Client: The target is a thioredoxin domain-containing protein from Obtectomera.

Target sequence: MCSALCHGLKSPARRLANLRVKNISTSIVHNETILVKNNDEFVNKVINNDKAVIVNFHAEWCEPCKILTPKLKELIEPHNNLDLAIVDVEENADLVHTFEVKAVPAVIAIRNGLVVDKFIGLVDTDMINNLIDRMSGKKKDDA

Starting binder: SEIYRYNRRIVKFVIRQARKKKSPRIRRLAEEYERRLRELEEEEDAEELARFAREFRRRLLAQ

Consultant: Every structure and outcome here is a computed prediction, with no laboratory measurement behind it.

Client: The first trial is Y6A, where the binder's Tyr6 rests against the target's Glu100 and Lys118. How does predicted affinity respond?

Consultant: It rises, making this the best design so far. Ala6 just grazes the target's Val115, and the binder's Arg5 loses its salt bridge to Glu100. Removing the bulky ring may let the first helix settle more comfortably.

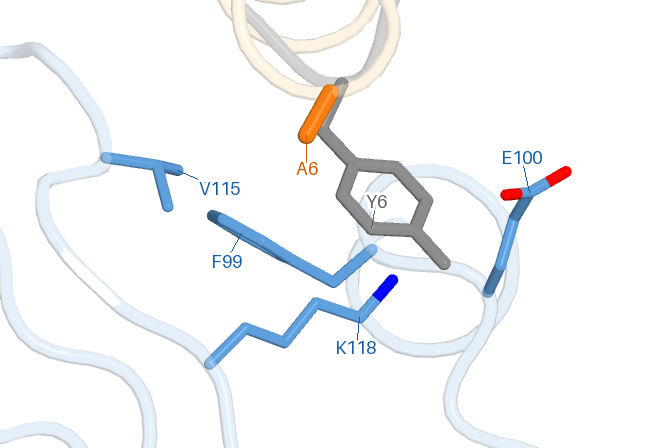
Y6A, with the old side chain gray, the new one orange, and target residues Phe99, Glu100, Val115 and Lys118 blue. In every panel, a dashed line is a polar contact in that particular model; a bond that most other predictions lack is treated as absent in the text.

Client: With Ala6 kept, binder Leu61 in the third helix brushes target Asn48. Is L61R a predicted gain, loss or neutral for binding?

Consultant: Neutral, so it is not kept. Arg61 meets Asn48 and forms a salt bridge with target Asp50, but binder Arg57 loses its own bridge there. One arginine seems to substitute for the other.

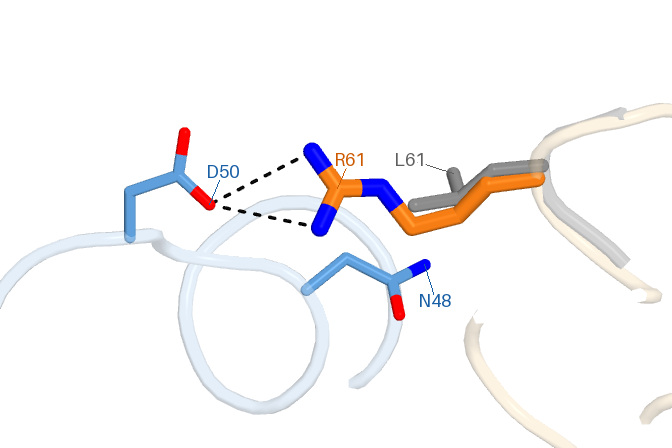
L61R beside the target's Asn48 and Asp50.

Client: Binder Val14, in the first helix, contacts target Ile47. Tell me plainly whether V14L is expected to help or harm binding.

Consultant: Neither, really, and Val14 stays. Leucine reaches target Val43 as well as Ile47, while binder Gln17 loses Val43, so the nonpolar contact may simply be redistributed.

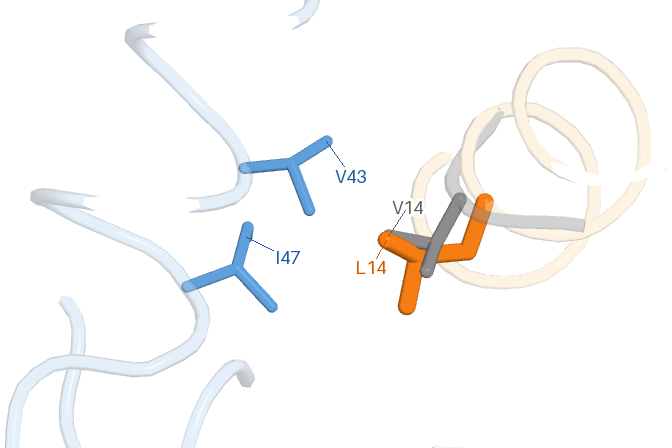
V14L with the target's Val43 and Ile47.

Client: Binder Ala53, in the third helix, sits against target Leu114. Is A53G good or bad for predicted binding?

Consultant: Bad, so Ala53 stays. Glycine makes no lasting target contact. It lacks the methyl group that met Leu114 and also tends to loosen helices, either of which could explain the loss.

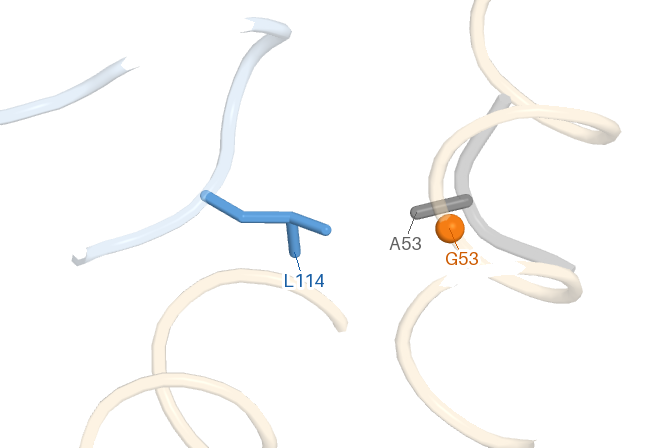
A53G near the target's Leu114.

Client: Binder Ile3 lies against target Val115 and Asp117. What does I3L do to modelled binding?

Consultant: Nothing notable, and Ile3 remains. Leucine loses Asp117 but keeps Val115, suggesting that the hydrophobic contact is the more useful one.

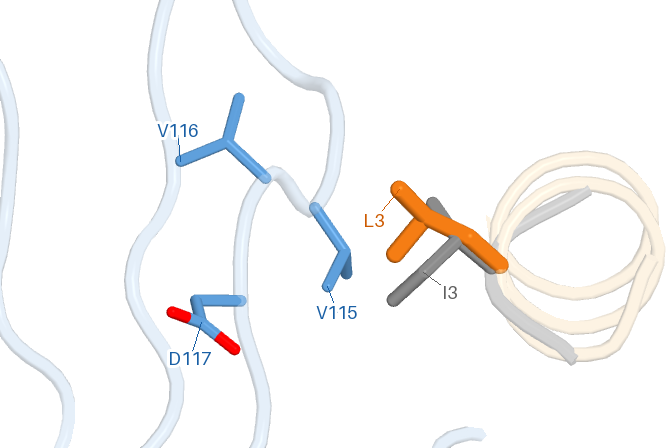
I3L alongside the target's Val115, Val116 and Asp117.

Client: Binder Arg9 hydrogen-bonds to the backbone of target His97 and Thr98 and pairs with Glu100. Binder Glu2, Ala50 and Leu61 skim target Lys118, Leu114 and Asn48, respectively. Is E2Y/R9Q/A50V/L61M predicted to bind more or less avidly than the best design so far?

Consultant: Less avidly, so it is dropped. Tyr2, Val50 and Met61 all make fuller contact, and Tyr2 bonds to the backbone of target Phe99, but Gln9 merely rests on Thr98. Losing arginine's polar network may outweigh those additions, though no change is isolated.

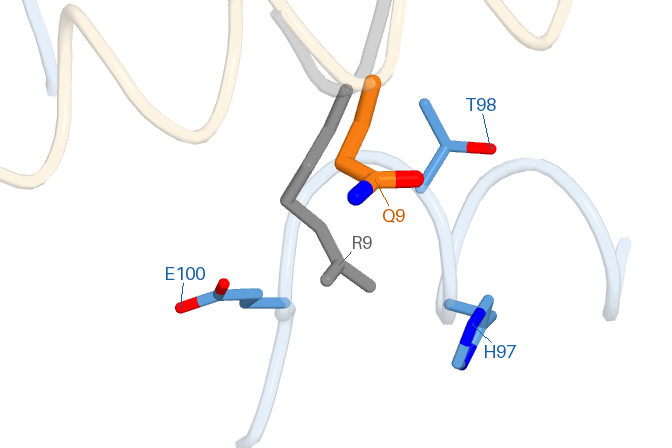
R9Q with the target's His97, Thr98 and Glu100.

Client: Binder Phe13 nestles against target Asn39, Leu95 and Thr98. Describe the predicted affinity after F13Y.

Consultant: It holds steady, and Phe13 stays. Tyrosine keeps those neighbours, reaches target Phe42 and hydrogen-bonds to Asn39. The new bond may only repay the cost of taking the hydroxyl out of water.

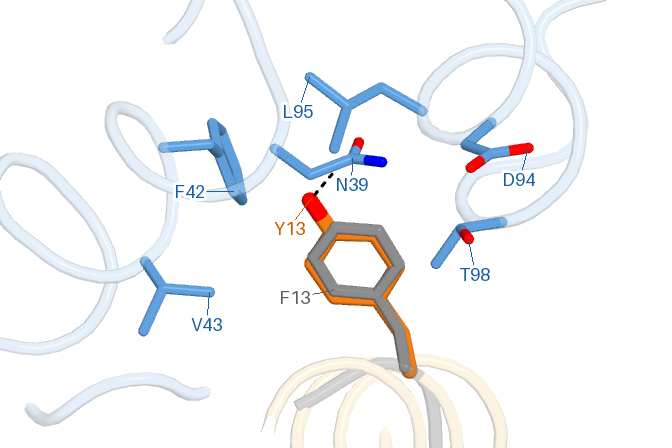
F13Y among target residues including Asn39, Phe42, Leu95 and Thr98.

Client: Binder Val11 and Ala50 graze target Leu114. Binder Lys21 pairs with target Asp40, and binder Arg57 with target Asp50 while bonding to Asn48's backbone. Label V11E/K21R/A50L/R57Q a predicted gain, loss or neutral.

Consultant: A large loss, and it is discarded. None of the new side chains holds a steady target contact. Losing the salt bridges and placing a charge near hydrophobic Leu114 could both contribute, but their effects cannot be separated.

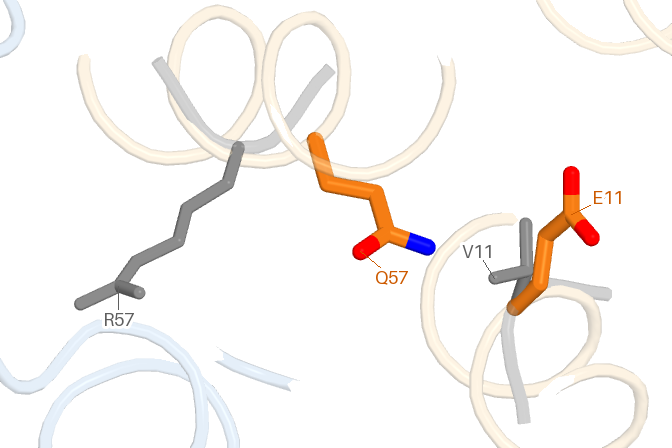
R57Q and V11E, with the old binder overlaid on the new pose and no target residue close enough to draw.

Client: Binder Glu2 and Leu61 lightly touch target Lys118 and Asn48, while binder Glu48 and Arg54 have no stable target partner. Does E2I/E48L/R54M/L61R help or harm predicted binding?

Consultant: It helps, and this becomes the best design so far. Met54 lies against target Asn112 and Leu114, Arg61 takes over the salt bridge to target Asp50, and binder Arg57 shifts to target Ile47's backbone and Asn112. Ile2 still only brushes Lys118, and Leu48 has no lasting contact. Methionine covering a nonpolar patch is a plausible reason, since L61R alone is neutral, but no trial isolates it.

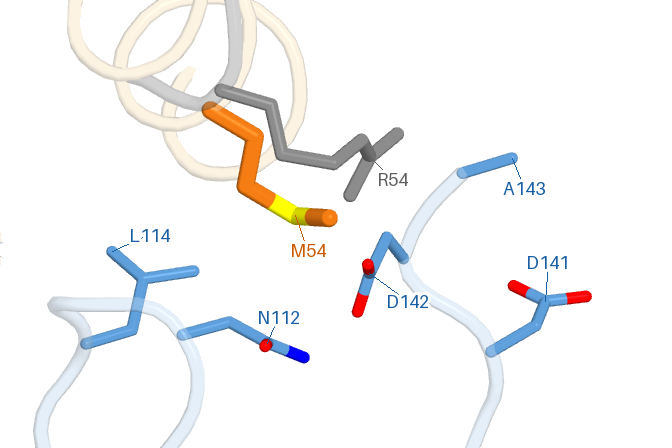
R54M with target residues including Asn112 and Leu114.

Client: With those changes carried forward, the binder's loop residue Lys21 still pairs with target Asp40. Good or bad for computed binding: K21S?

Consultant: Neither, so Lys21 stays. Serine gives up the salt bridge without apparent cost, perhaps because water competes well for a charge pair on a loop.

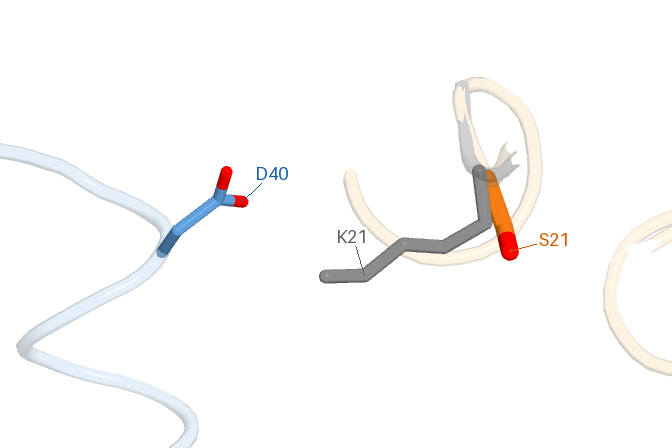
K21S near the target's Asp40.

Client: Binder Arg9 holds target His97, Thr98 and Glu100. In the third helix, Met54 meets target Asn112 and Leu114, Arg57 bonds to the target backbone at Ile47 and Asn49, and Arg61 pairs with target Asp50. What is R9H/M54Y/R57Q/R61N expected to do to binding?

Consultant: Weaken it, so none is kept. His9 touches Thr98 and Glu100 without hydrogen bonds or a salt bridge, Tyr54 finds no steady partner, and Gln57 and Asn61 make only glancing contact. The arginines' reach and charge are probably missed, though losing methionine may matter too.

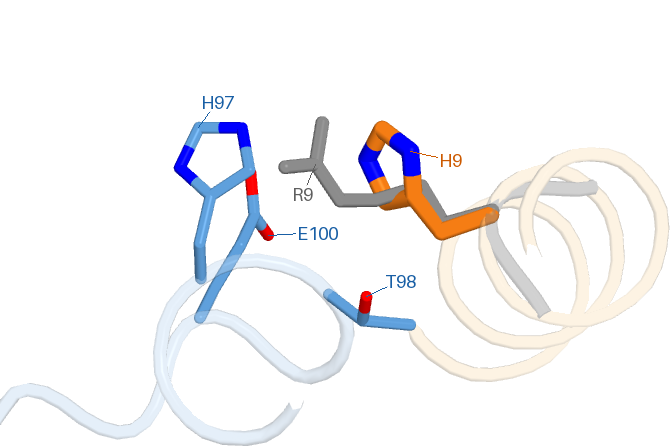
R9H beside the target's His97, Thr98 and Glu100.

Client: Binder Val14 touches target Ile47, and Met54, Arg57 and Arg61 have the contacts just described. Is V14P/M54R/R57L/R61L modelled to bind more or less avidly?

Consultant: Less avidly, and it is set aside. Pro14 meets target Val43 and Ile47, Arg54 has no lasting contact, and the leucines reach target Asn48, Leu61 only faintly. Leucine cannot replace arginine's polar bonds, and proline may distort the first helix, so several causes are possible.

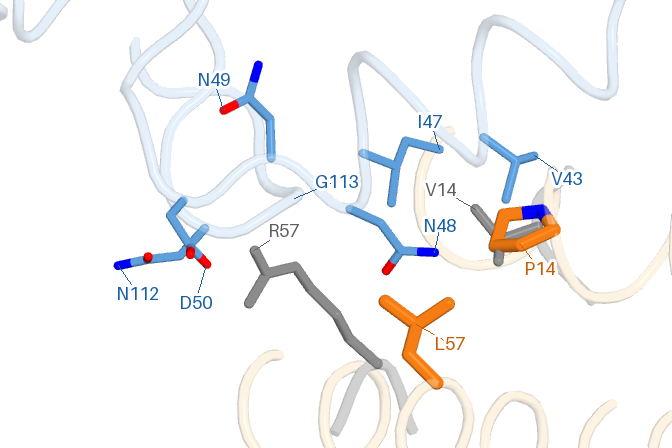
R57L and V14P with target residues including Val43, Ile47 and Asn48.

Client: Binder Gln17 leans on target Asn39 and Val43. Where does predicted affinity go with Q17I?

Consultant: It stays level, and Gln17 remains. Isoleucine touches the same residues, which suggests that this spot accepts polar and nonpolar side chains alike.

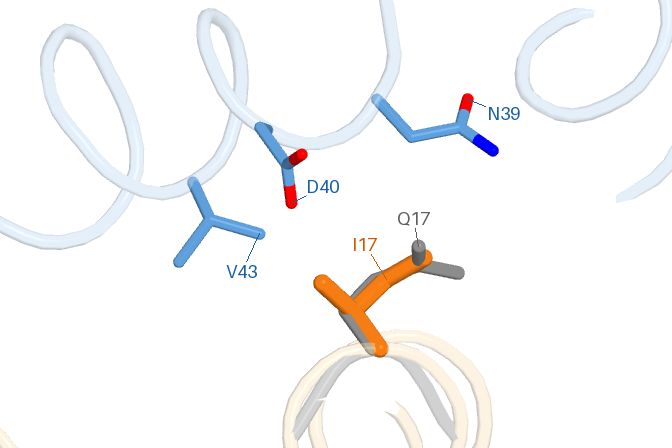
Q17I with the target's Asn39, Asp40 and Val43.

Client: Binder Ile3 contacts target Val115 and Asp117, and binder Ala53 now only grazes target Leu114. Arg9 and Arg61 have their bonds around target Glu100 and Asp50. Is I3V/R9H/A53G/R61L a predicted gain, loss or neutral?

Consultant: A large loss, so it is rejected. Val3 only skims the target strand, His9 keeps a backbone bond to target Thr98 but no salt bridge, and Leu61 touches target Asn48 without pairing with Asp50. Gly53 still grazes Leu114. Small penalties on both helices may be adding up.

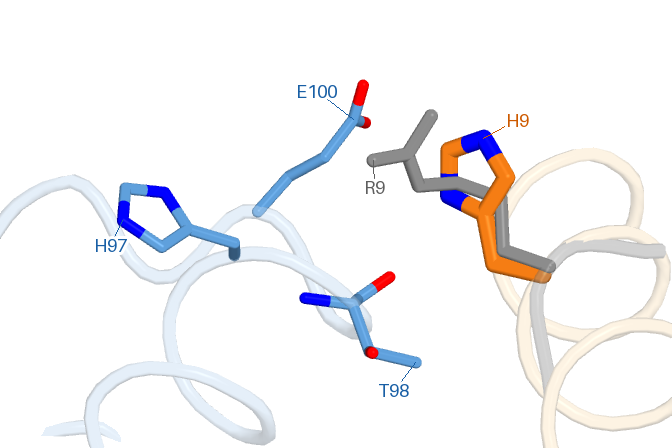
R9H in this variant, with the target's His97, Thr98 and Glu100.

Client: Binder Gln17 touches target Asn39 and Val43, binder Arg51 has no steady target contact, and Arg57 and Arg61 hold the target stretch from Ile47 to Asp50. Is Q17N/R51L/R57K/R61F expected to help or harm binding?

Consultant: Neither, really, so the best design so far stands. Asn17 hydrogen-bonds to target Asp40, Leu51 stays unengaged, Lys57 keeps the backbone bond to Ile47, and Phe61 lies against Val43 and Asn48. These contacts may offset losing the Asp50 bridge and binder Met54's contact with target Leu114.

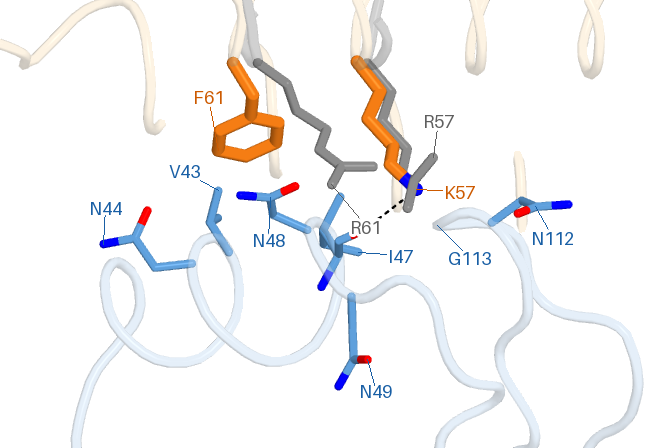
R57K and R61F with target residues including Val43, Ile47 and Asn48.

Client: Binder Ala6 now sits against target Val115. Is A6W good or bad for predicted binding?

Consultant: Bad, and Ala6 stays. Tryptophan touches target Val115 and Lys118, but binder Ile3 loses its hold on target Val115 and Asp117. As with tyrosine, a large ring here seems to keep the helix from seating well.

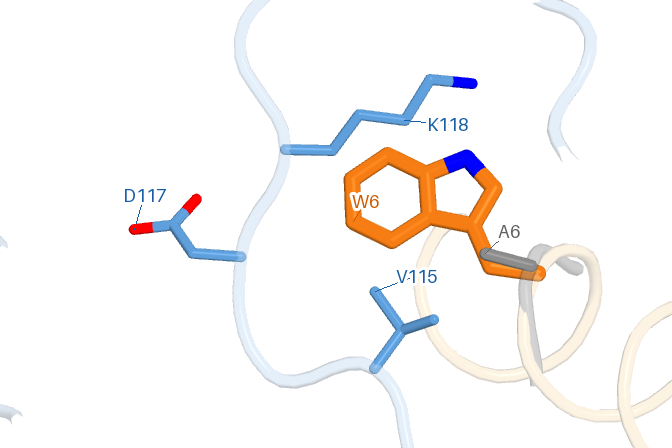
A6W beside the target's Val115, Asp117 and Lys118.

Client: Binder Ile10 contacts target Ile47 and Phe99, and binder Lys21 pairs with target Asp40. Leu29 and Ala30, in the binder's second helix, have no lasting target contact. What does I10L/K21S/L29I/A30G do to modelled binding?

Consultant: It holds steady, and the changes are not adopted. Leu10 keeps both hydrophobic partners, while Ser21, Ile29 and Gly30 do not engage the target. Leucine probably fills much the same space as isoleucine.

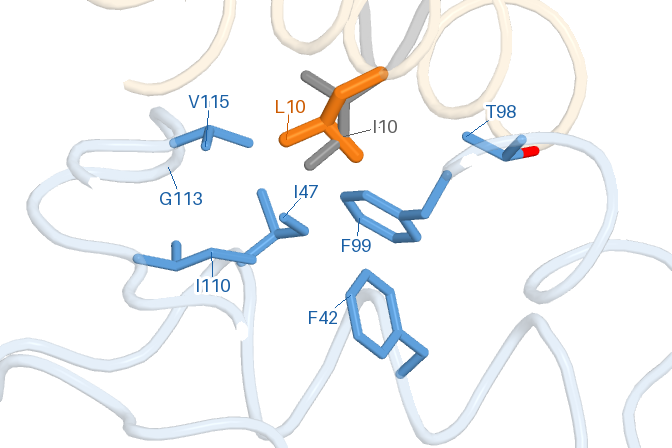
I10L among target residues including Ile47, Phe99 and Val115.

Client: Which design is best overall?

Consultant: The one carrying E2I/Y6A/E48L/R54M/L61R. It is predicted to bind better than the starting binder, with a confidently modelled interface.

Final binder: SIIYRANRRIVKFVIRQARKKKSPRIRRLAEEYERRLRELEEEEDAELLARFAMEFRRRLRAQ

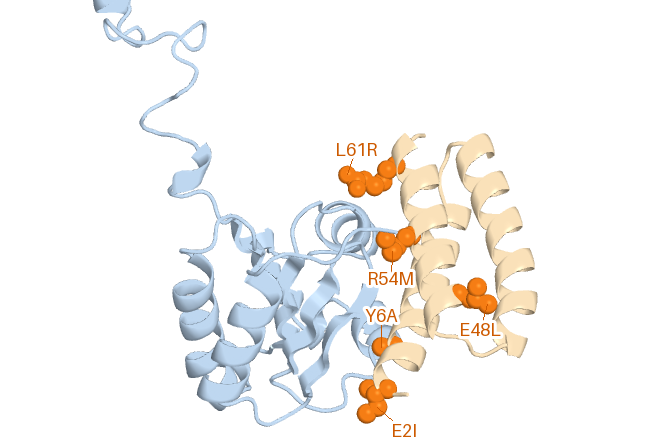
The final complex, with the target pale blue, the binder pale orange and side chains that differ from the start as orange spheres.

Client: What does this target want from a binder?

Consultant: The predictions favor a first helix with hydrophobic side chains at positions 3, 10 and 14, facing target Val115, Phe99 and Ile47, and an aromatic ring at 13. Position 6 does best small. Binder Asn7 bonds to Val115's backbone, though no trial tests it. Arginine at 9 appears to suit target Glu100 and the neighbouring backbone, although it is only ever replaced alongside other changes.

On the third helix, they favor alanine over glycine at 53 and, judging from combined changes, methionine at 54 against target Leu114 and a long, positive side chain at 57 to reach target Ile47's backbone. Binder positions 17, 21 and 61 are more forgiving. The predictions argue against bulky rings at 6, glycine at 53, and combinations that strip the polar bonds from 9 or 57, even when they add contacts elsewhere.